# Mutating a minibinder against an archaeal nucleotidyl transferase domain

The target was a polymerase nucleotidyl transferase domain-containing protein from a Candidatus Lokiarchaeota archaeon, possibly just one domain of it: MNSNELKKLREDLIDLKRKNEVVLFGSHVEGGVRPISDIDVAVLSLDKDRDKNLKLQKELLGKFPLKYDIHVFELFPIYIQISIVENYLVLFGDLLDISEYFYKYRKRWDDCKYRILSNQFSSNKERLSLLK

The starting design was a 94-residue minibinder: SEDYLEYKKLAQELYKKLQAGELKSKEEMKKVIKSLVKSAMKVNSEKMKKVIGGDVDDEDVEDLLDPDFAIIFTGSGFPSIYFFLLFYQSLFLN

Structure prediction before any mutation:
Amino acid sequence: MNSNELKKLREDLIDLKRKNEVVLFGSHVEGGVRPISDIDVAVLSLDKDRDKNLKLQKELLGKFPLKYDIHVFELFPIYIQISIVENYLVLFGDLLDISEYFYKYRKRWDDCKYRILSNQFSSNKERLSLLK
Amino acid sequence: SEDYLEYKKLAQELYKKLQAGELKSKEEMKKVIKSLVKSAMKVNSEKMKKVIGGDVDDEDVEDLLDPDFAIIFTGSGFPSIYFFLLFYQSLFLN
């Protein structure tokens, strides 16, 4: 993404700046096609309370142009969270603070990834073909 | 694609209804979720068939809360279905 595109994106999303740290990420598609018109944006609430995060997600819905997909990061399943952690660009917030926050999710993923990947294969027949 | 744009527009419209308090009942929310699933089936029927074994209208919405299905919704580009399921769970299944 070039500097002019990034500037436009920050201008369109400026209302997010006052309240939250915000990152840009690419669509995570398991073997699918990324939609060209989507710009995926994750808002970091820094709060694990599910009800507060759902309220925040509800407040964010429909307030920005349709091409922006605005998501509360903490509501995603861990495997989506880790894909964001591994490939993001800071739109608003301190890069080091965000990196330190994301490290907690990396560590959580390391602690549970074998169990999650094993469940994924055992509970979905299509996933078993990936062991070949 | 045109089908994906229609899915996104439907999701945005339904979010506005949720914000306006127009989705008040369990049955209204089930109908909303089924509408999103039907729209997503037009976009990518192969991935959605992993979740929906038959007619969407016969689907028990509470079965869609399975963590394995959350992986499919969010990983296949349909996070709005996942978030509406979370709203449904929060409002009616606590």

The site combined greasy patches with scattered charges. Binder helix 6 lay across target L54, Q57, K58, H71, L75 and F76. Helix 1 ran from the target's acidic D38 and D69 past its L66 and L61, while helix 5 reached target P77, Y79, I80 and R127.

All structures and effects described here came from models, and none was checked by experiment. In each round, a script mutated the running best, which at first was the starting design.

## Round 1: F87Y

F87Y was predicted to destabilize the complex, and the starting design stayed. In binder helix 6, F87 had rested against target L54, Q57, K58 and L61. The tyrosine variant could not be placed reliably, but its added hydroxyl may have been awkward among leucines and the greasy stems of polar side chains.

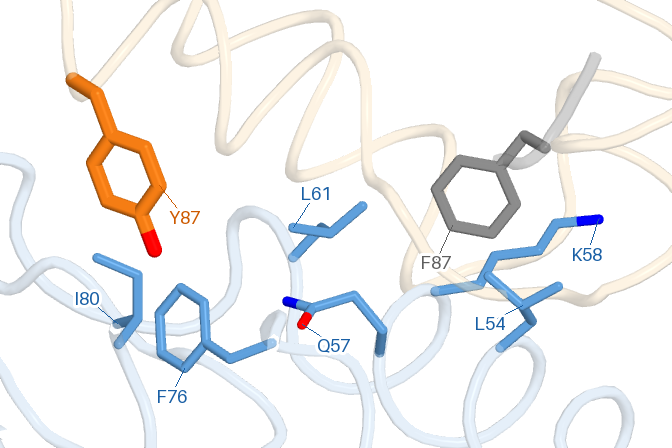
F87Y, overlaid on the earlier pose near target L54, Q57, K58 and L61, with the old side chain gray, the new one orange and target residues blue. Only one of the repeated predictions is pictured each time, with dashes for its possible hydrogen bonds; the text follows the consensus of the predictions, so the two can differ.

## Round 2: L18V

L18V was expected to hurt and was dropped. Binder L18, in helix 1, had only grazed target K58, yet valine left the binding pose uncertain. So faint a contact explained little. Valine is shorter and less comfortable in helices, so the cost may have arisen within the binder.

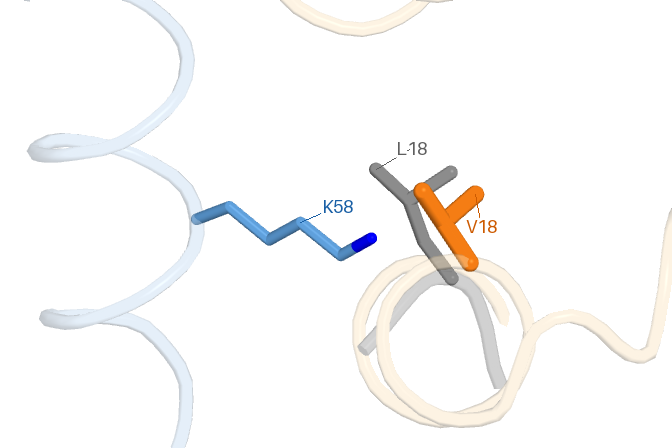
L18V beside target K58.

## Round 3: F83Q

The prediction for F83Q was a less stable complex, so phenylalanine stayed. Its ring, on binder helix 6, had nestled among target Q57, H71, L75 and F76. No dependable pose emerged with glutamine, whose flexible, polar side chain probably could not replace that broad nonpolar surface.

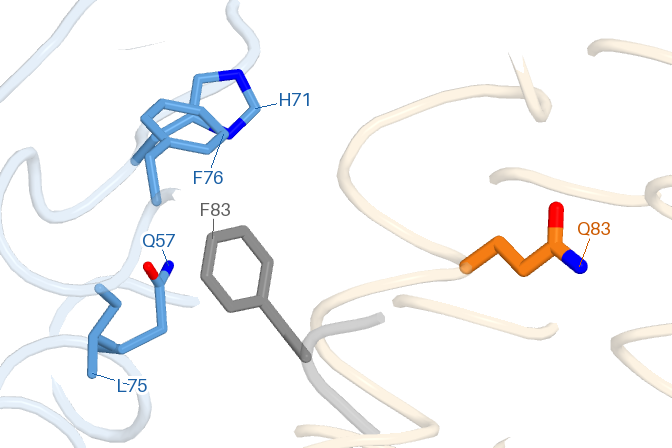
F83Q overlaid on the earlier pose, with target Q57, H71, L75 and F76.

## Round 4: Y82S

Y82S was also expected to hurt and was discarded. From binder helix 6, Y82 had hydrogen-bonded to the backbone of target L75 while leaning on P77. The serine variant had no clear placement. Serine retains a hydroxyl but holds it close to the helix, presumably too far away for the same bond.

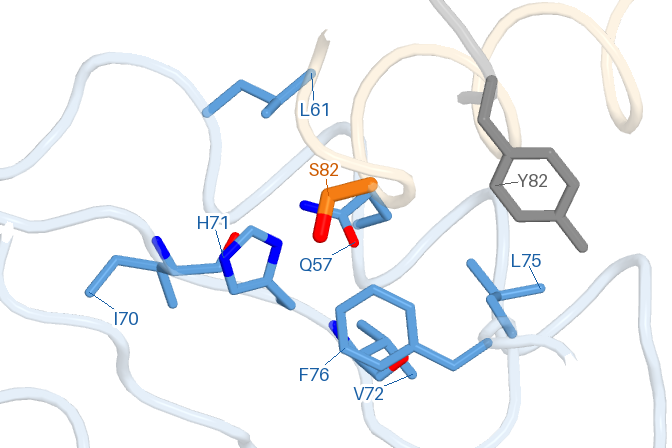
Y82S superimposed on the earlier pose, near target H71, V72, L75 and F76.

## Round 5: K8R

K8R was predicted to destabilize the complex, leaving the starting design in place. Binder K8, in helix 1, had formed salt bridges with target D38 and D69. Arginine preserved the charge, yet the model could not settle on a pose. Its broad, flat tip may have suited the two carboxylates less well than lysine's compact amine.

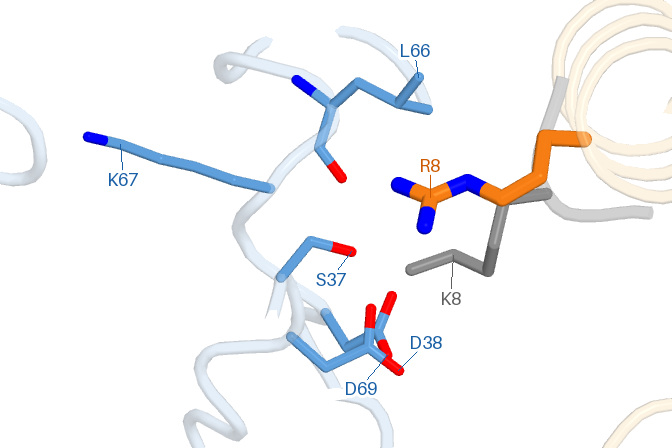
K8R overlaid on the earlier pose, with target D38, L66 and D69.

## Round 6: P79T

P79T was predicted to stabilize the complex and became the running best. At this position in binder helix 6, both proline and threonine touched target H71, so the contacts did not explain the gain. Threonine restores a backbone NH and relaxes proline's constraints, which may have let the helix sit more comfortably.

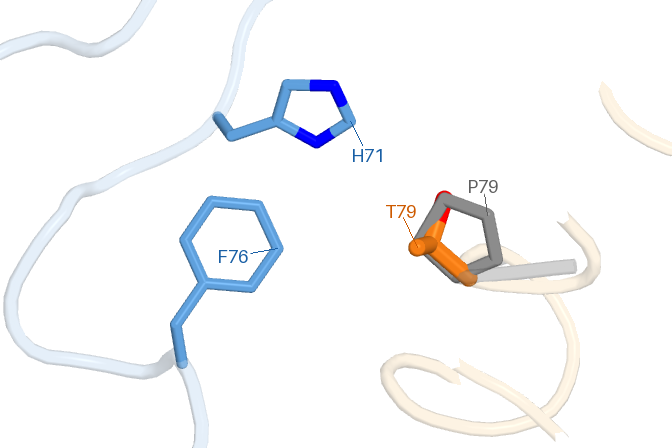
P79T beside target H71 and F76.

## Round 7: Y15N

Y15N was expected to help and was carried forward with P79T. In binder helix 1, the smaller asparagine kept tyrosine's contact with target L61. Elsewhere, binder K8 pressed closer to target D38, while two hydrogen bonds disappeared: binder Q19 to the target K58 backbone, and binder S90 to target D51. That trade offered no obvious reason for the gain, but suggested that L61 did not need an aromatic partner here.

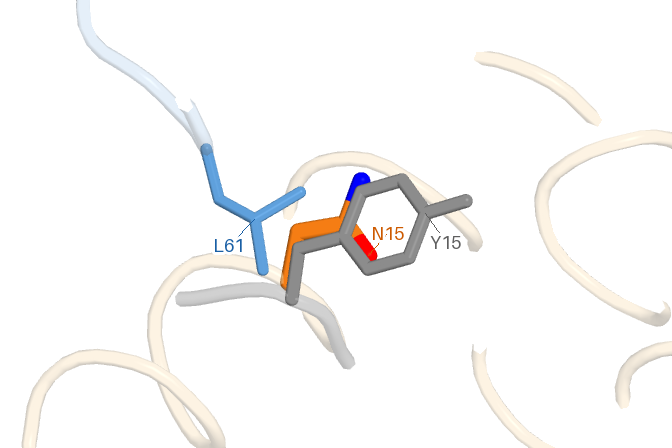
Y15N next to target L61.

## Round 8: L86E

L86E was predicted to destabilize the complex severely and was rejected. Binder L86, in helix 6, had sat against target L54 and L75. With glutamate, no trustworthy pose was found. Burying a carboxylate between leucines would cost it its surrounding water with little in return.

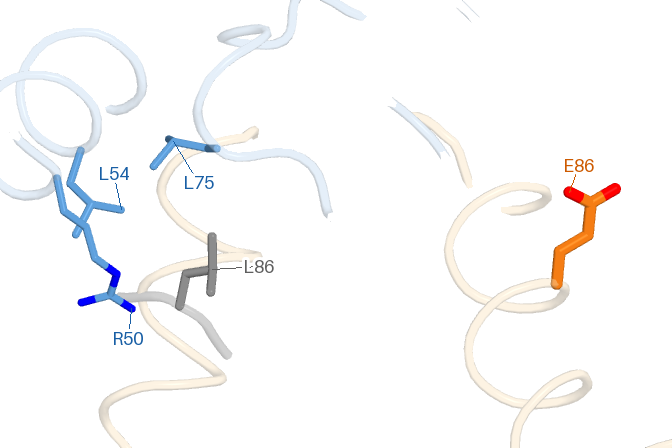
L86E overlaid on the earlier pose, with target R50, L54 and L75.

## Round 9: Y4R + N15I

Together, Y4R + N15I were expected to hurt badly, and neither was kept. Both lay in binder helix 1. Y4 had touched and hydrogen-bonded to target D38, whereas arginine found no lasting partner despite its complementary charge. I15 still met target L61, the pose shifted, and binder Q19 regained its bond to the target K58 backbone. Losing the D38 contact was a plausible cause, but the two mutations' effects could not be separated.

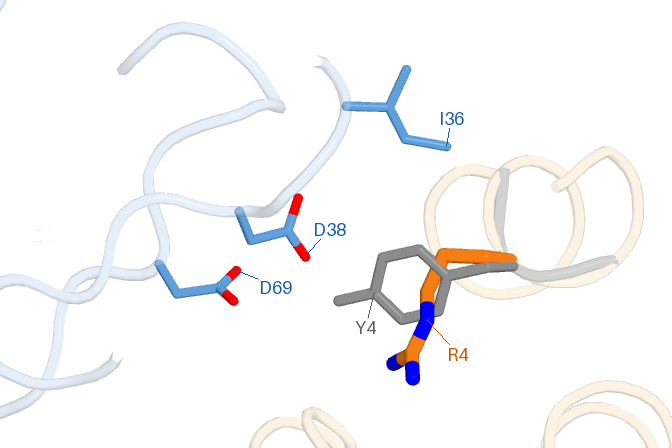
Y4R near target I36, D38 and D69.

## Round 10: K8R + A70D

A large loss of stability was predicted for K8R + A70D, so the running best stood. Binder K8 had bridged target D38 and D69 and touched L66, while A70, in binder helix 5, had just brushed target P77. The variant's placement was unreliable. K8R had already been unfavorable alone, and a new charge beside proline may have added to the cost, though A70D was never isolated.

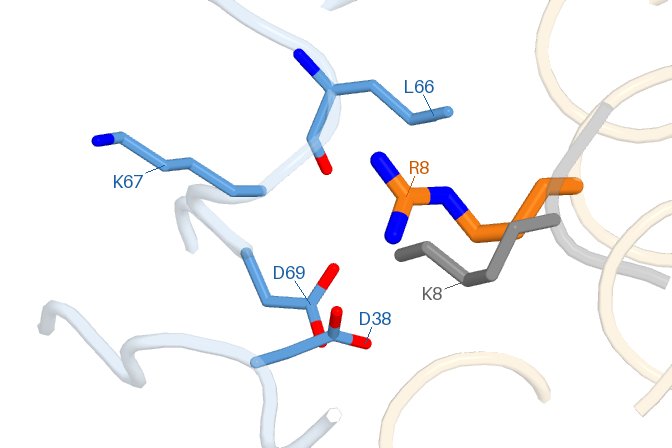
K8R superimposed on the earlier pose, with target D38, L66 and D69.

## Round 11: Y82F

Y82F was expected to hurt greatly and was set aside. Phenylalanine kept the ring that had met target P77 but lacked the hydroxyl that had bonded to the target L75 backbone, and the pose became uncertain. Together with Y82S, this suggested that the binder needed a hydroxyl held at the end of a long, rigid side chain.

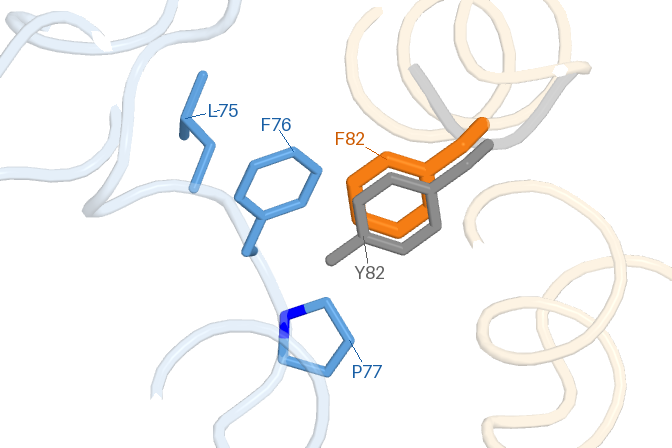
Y82F beside target L75, F76 and P77.

## Round 12: F87Y

Retried on the current running best, F87Y was predicted to destabilize the complex strongly, so F87 stayed. Tyrosine kept the contacts with target L54 and K58 and added a hydrogen bond to the K58 backbone, but lost Q57. Binder S90 regained its bond to target D51, while binder K8 lost touch with target L66. The extra hydrogen bonds apparently did not compensate for poorer packing.

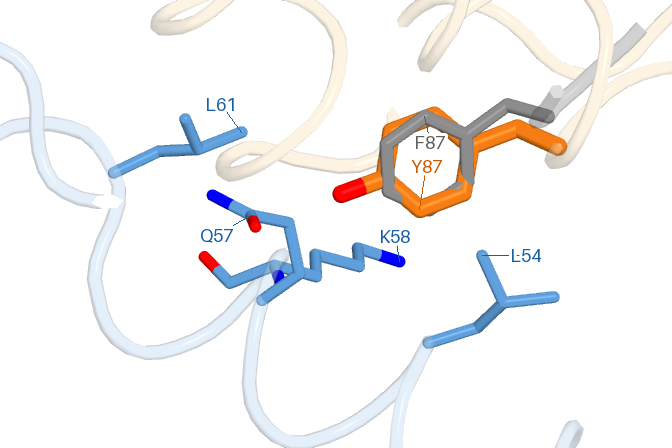
F87Y among target L54, Q57, K58 and L61.

## Round 13: F87M

F87M was expected to hurt considerably and was not adopted. Methionine held on to target L54 but lost Q57 and K58. Binder Y4 and K8 no longer nestled against target D38, binder T74 moved from target F76 to P77, and the bond from binder S90 to target D51 returned. Being hydrophobic was seemingly not enough at position 87, where phenylalanine's flat, unsubstituted ring covered more of the patch.

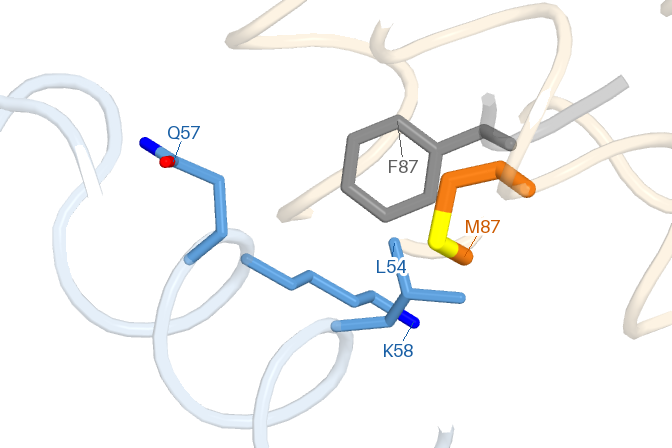
F87M with target L54, Q57 and K58.

## Round 14: L5K

The models predicted that L5K would destabilize the complex, and leucine was retained. Neither side chain at this position in binder helix 1 made a persistent target contact. However, binder Y4 lost its packing against target D38, as did K8 against D38 and L66. The effect was probably indirect, through the seating of the helix.

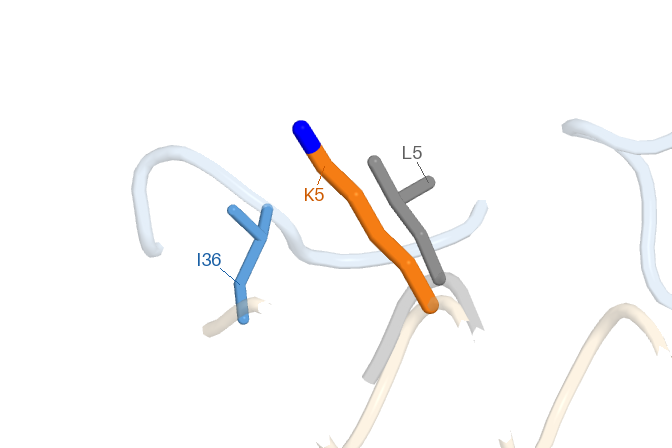
L5K near target I36.

## Round 15: L86R

L86R was expected to hurt severely, and the running best was unchanged. Replacing the binder leucine that had met target L54 and L75 again left no convincing pose. With both charges unfavorable here, the likeliest reading was that this patch needed a nonpolar partner.

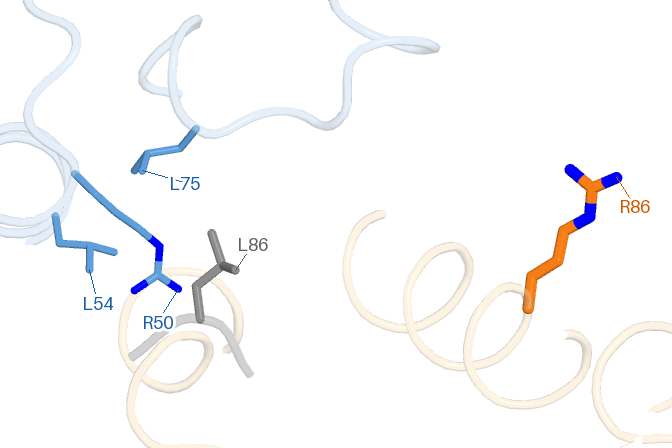
L86R overlaid on the earlier pose, with target R50, L54 and L75.

## Round 16: Q12H + D66N

Q12H + D66N was predicted to stabilize the complex substantially and became the running best. In binder helix 1, H12 lay against target L66, as glutamine had. Binder position 66, in a loop, made no sustained target contact before or after. Binder Q19 and F87 gained contacts with target L61, T74 traded target F76 for P77, and K8 lost its packing against target D38 and L66. Histidine's ring may have suited the leucine, or removing a loop charge may have helped indirectly, but neither mutation could be credited alone.

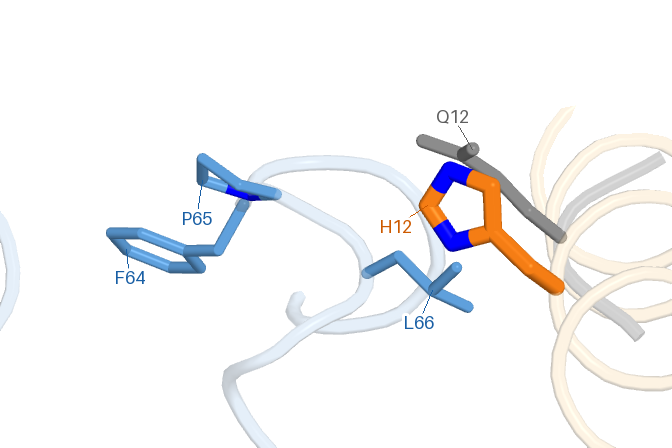
Q12H beside target F64, P65 and L66.

## The final design

The best design overall carried Q12H + Y15N + D66N + P79T: SEDYLEYKKLAHELNKKLQAGELKSKEEMKKVIKSLVKSAMKVNSEKMKKVIGGDVDDEDVEDLLNPDFAIIFTGSGFTSIYFFLLFYQSLFLN

It was predicted to form a far more stable complex than the starting design, with a confidently modelled interface.

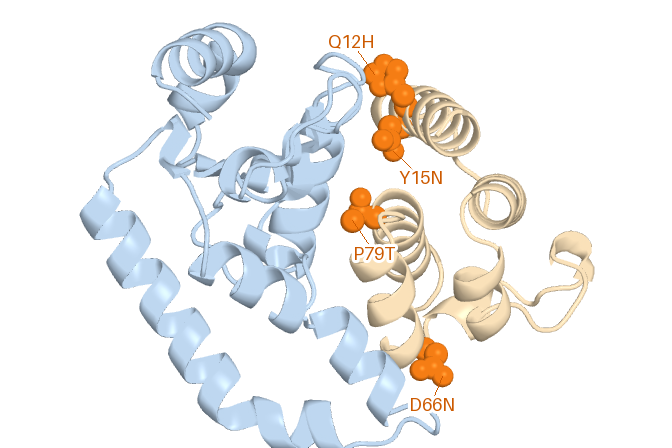
The whole final complex, with the target pale blue, the binder pale orange and the side chains that differ from the start as orange spheres.

## What this target wants from a binder

The predictions favored an interface built around binder helix 6: phenylalanine at 83 against target Q57, H71, L75 and F76, leucine at 86 against L54 and L75, and phenylalanine at 87 against L54, Q57, K58 and L61. Position 82 called for tyrosine, whose hydroxyl reached the target L75 backbone, and threonine was preferred over proline at 79.

In helix 1, they favored lysine at 8 for target D38 and D69, with Y4 also bonding to D38. Asparagine at 15 suited target L61 better than tyrosine, and H12 was favored in combination with N66. Helix 5 completed the modelled interface: binder D68 paired with target R127, while A70, I71 and T74 hydrogen-bonded to target Y79, though none of these positions was probed alone.

The predictions argued against either charge at binder position 86, glutamine at 83, and replacing the peripheral leucines with lysine at 5 or valine at 18. Even the conservative swaps K8R, Y82F and F87Y were expected to hurt, suggesting that this target rewarded exact side-chain shape over matching charge or extra hydrogen bonds.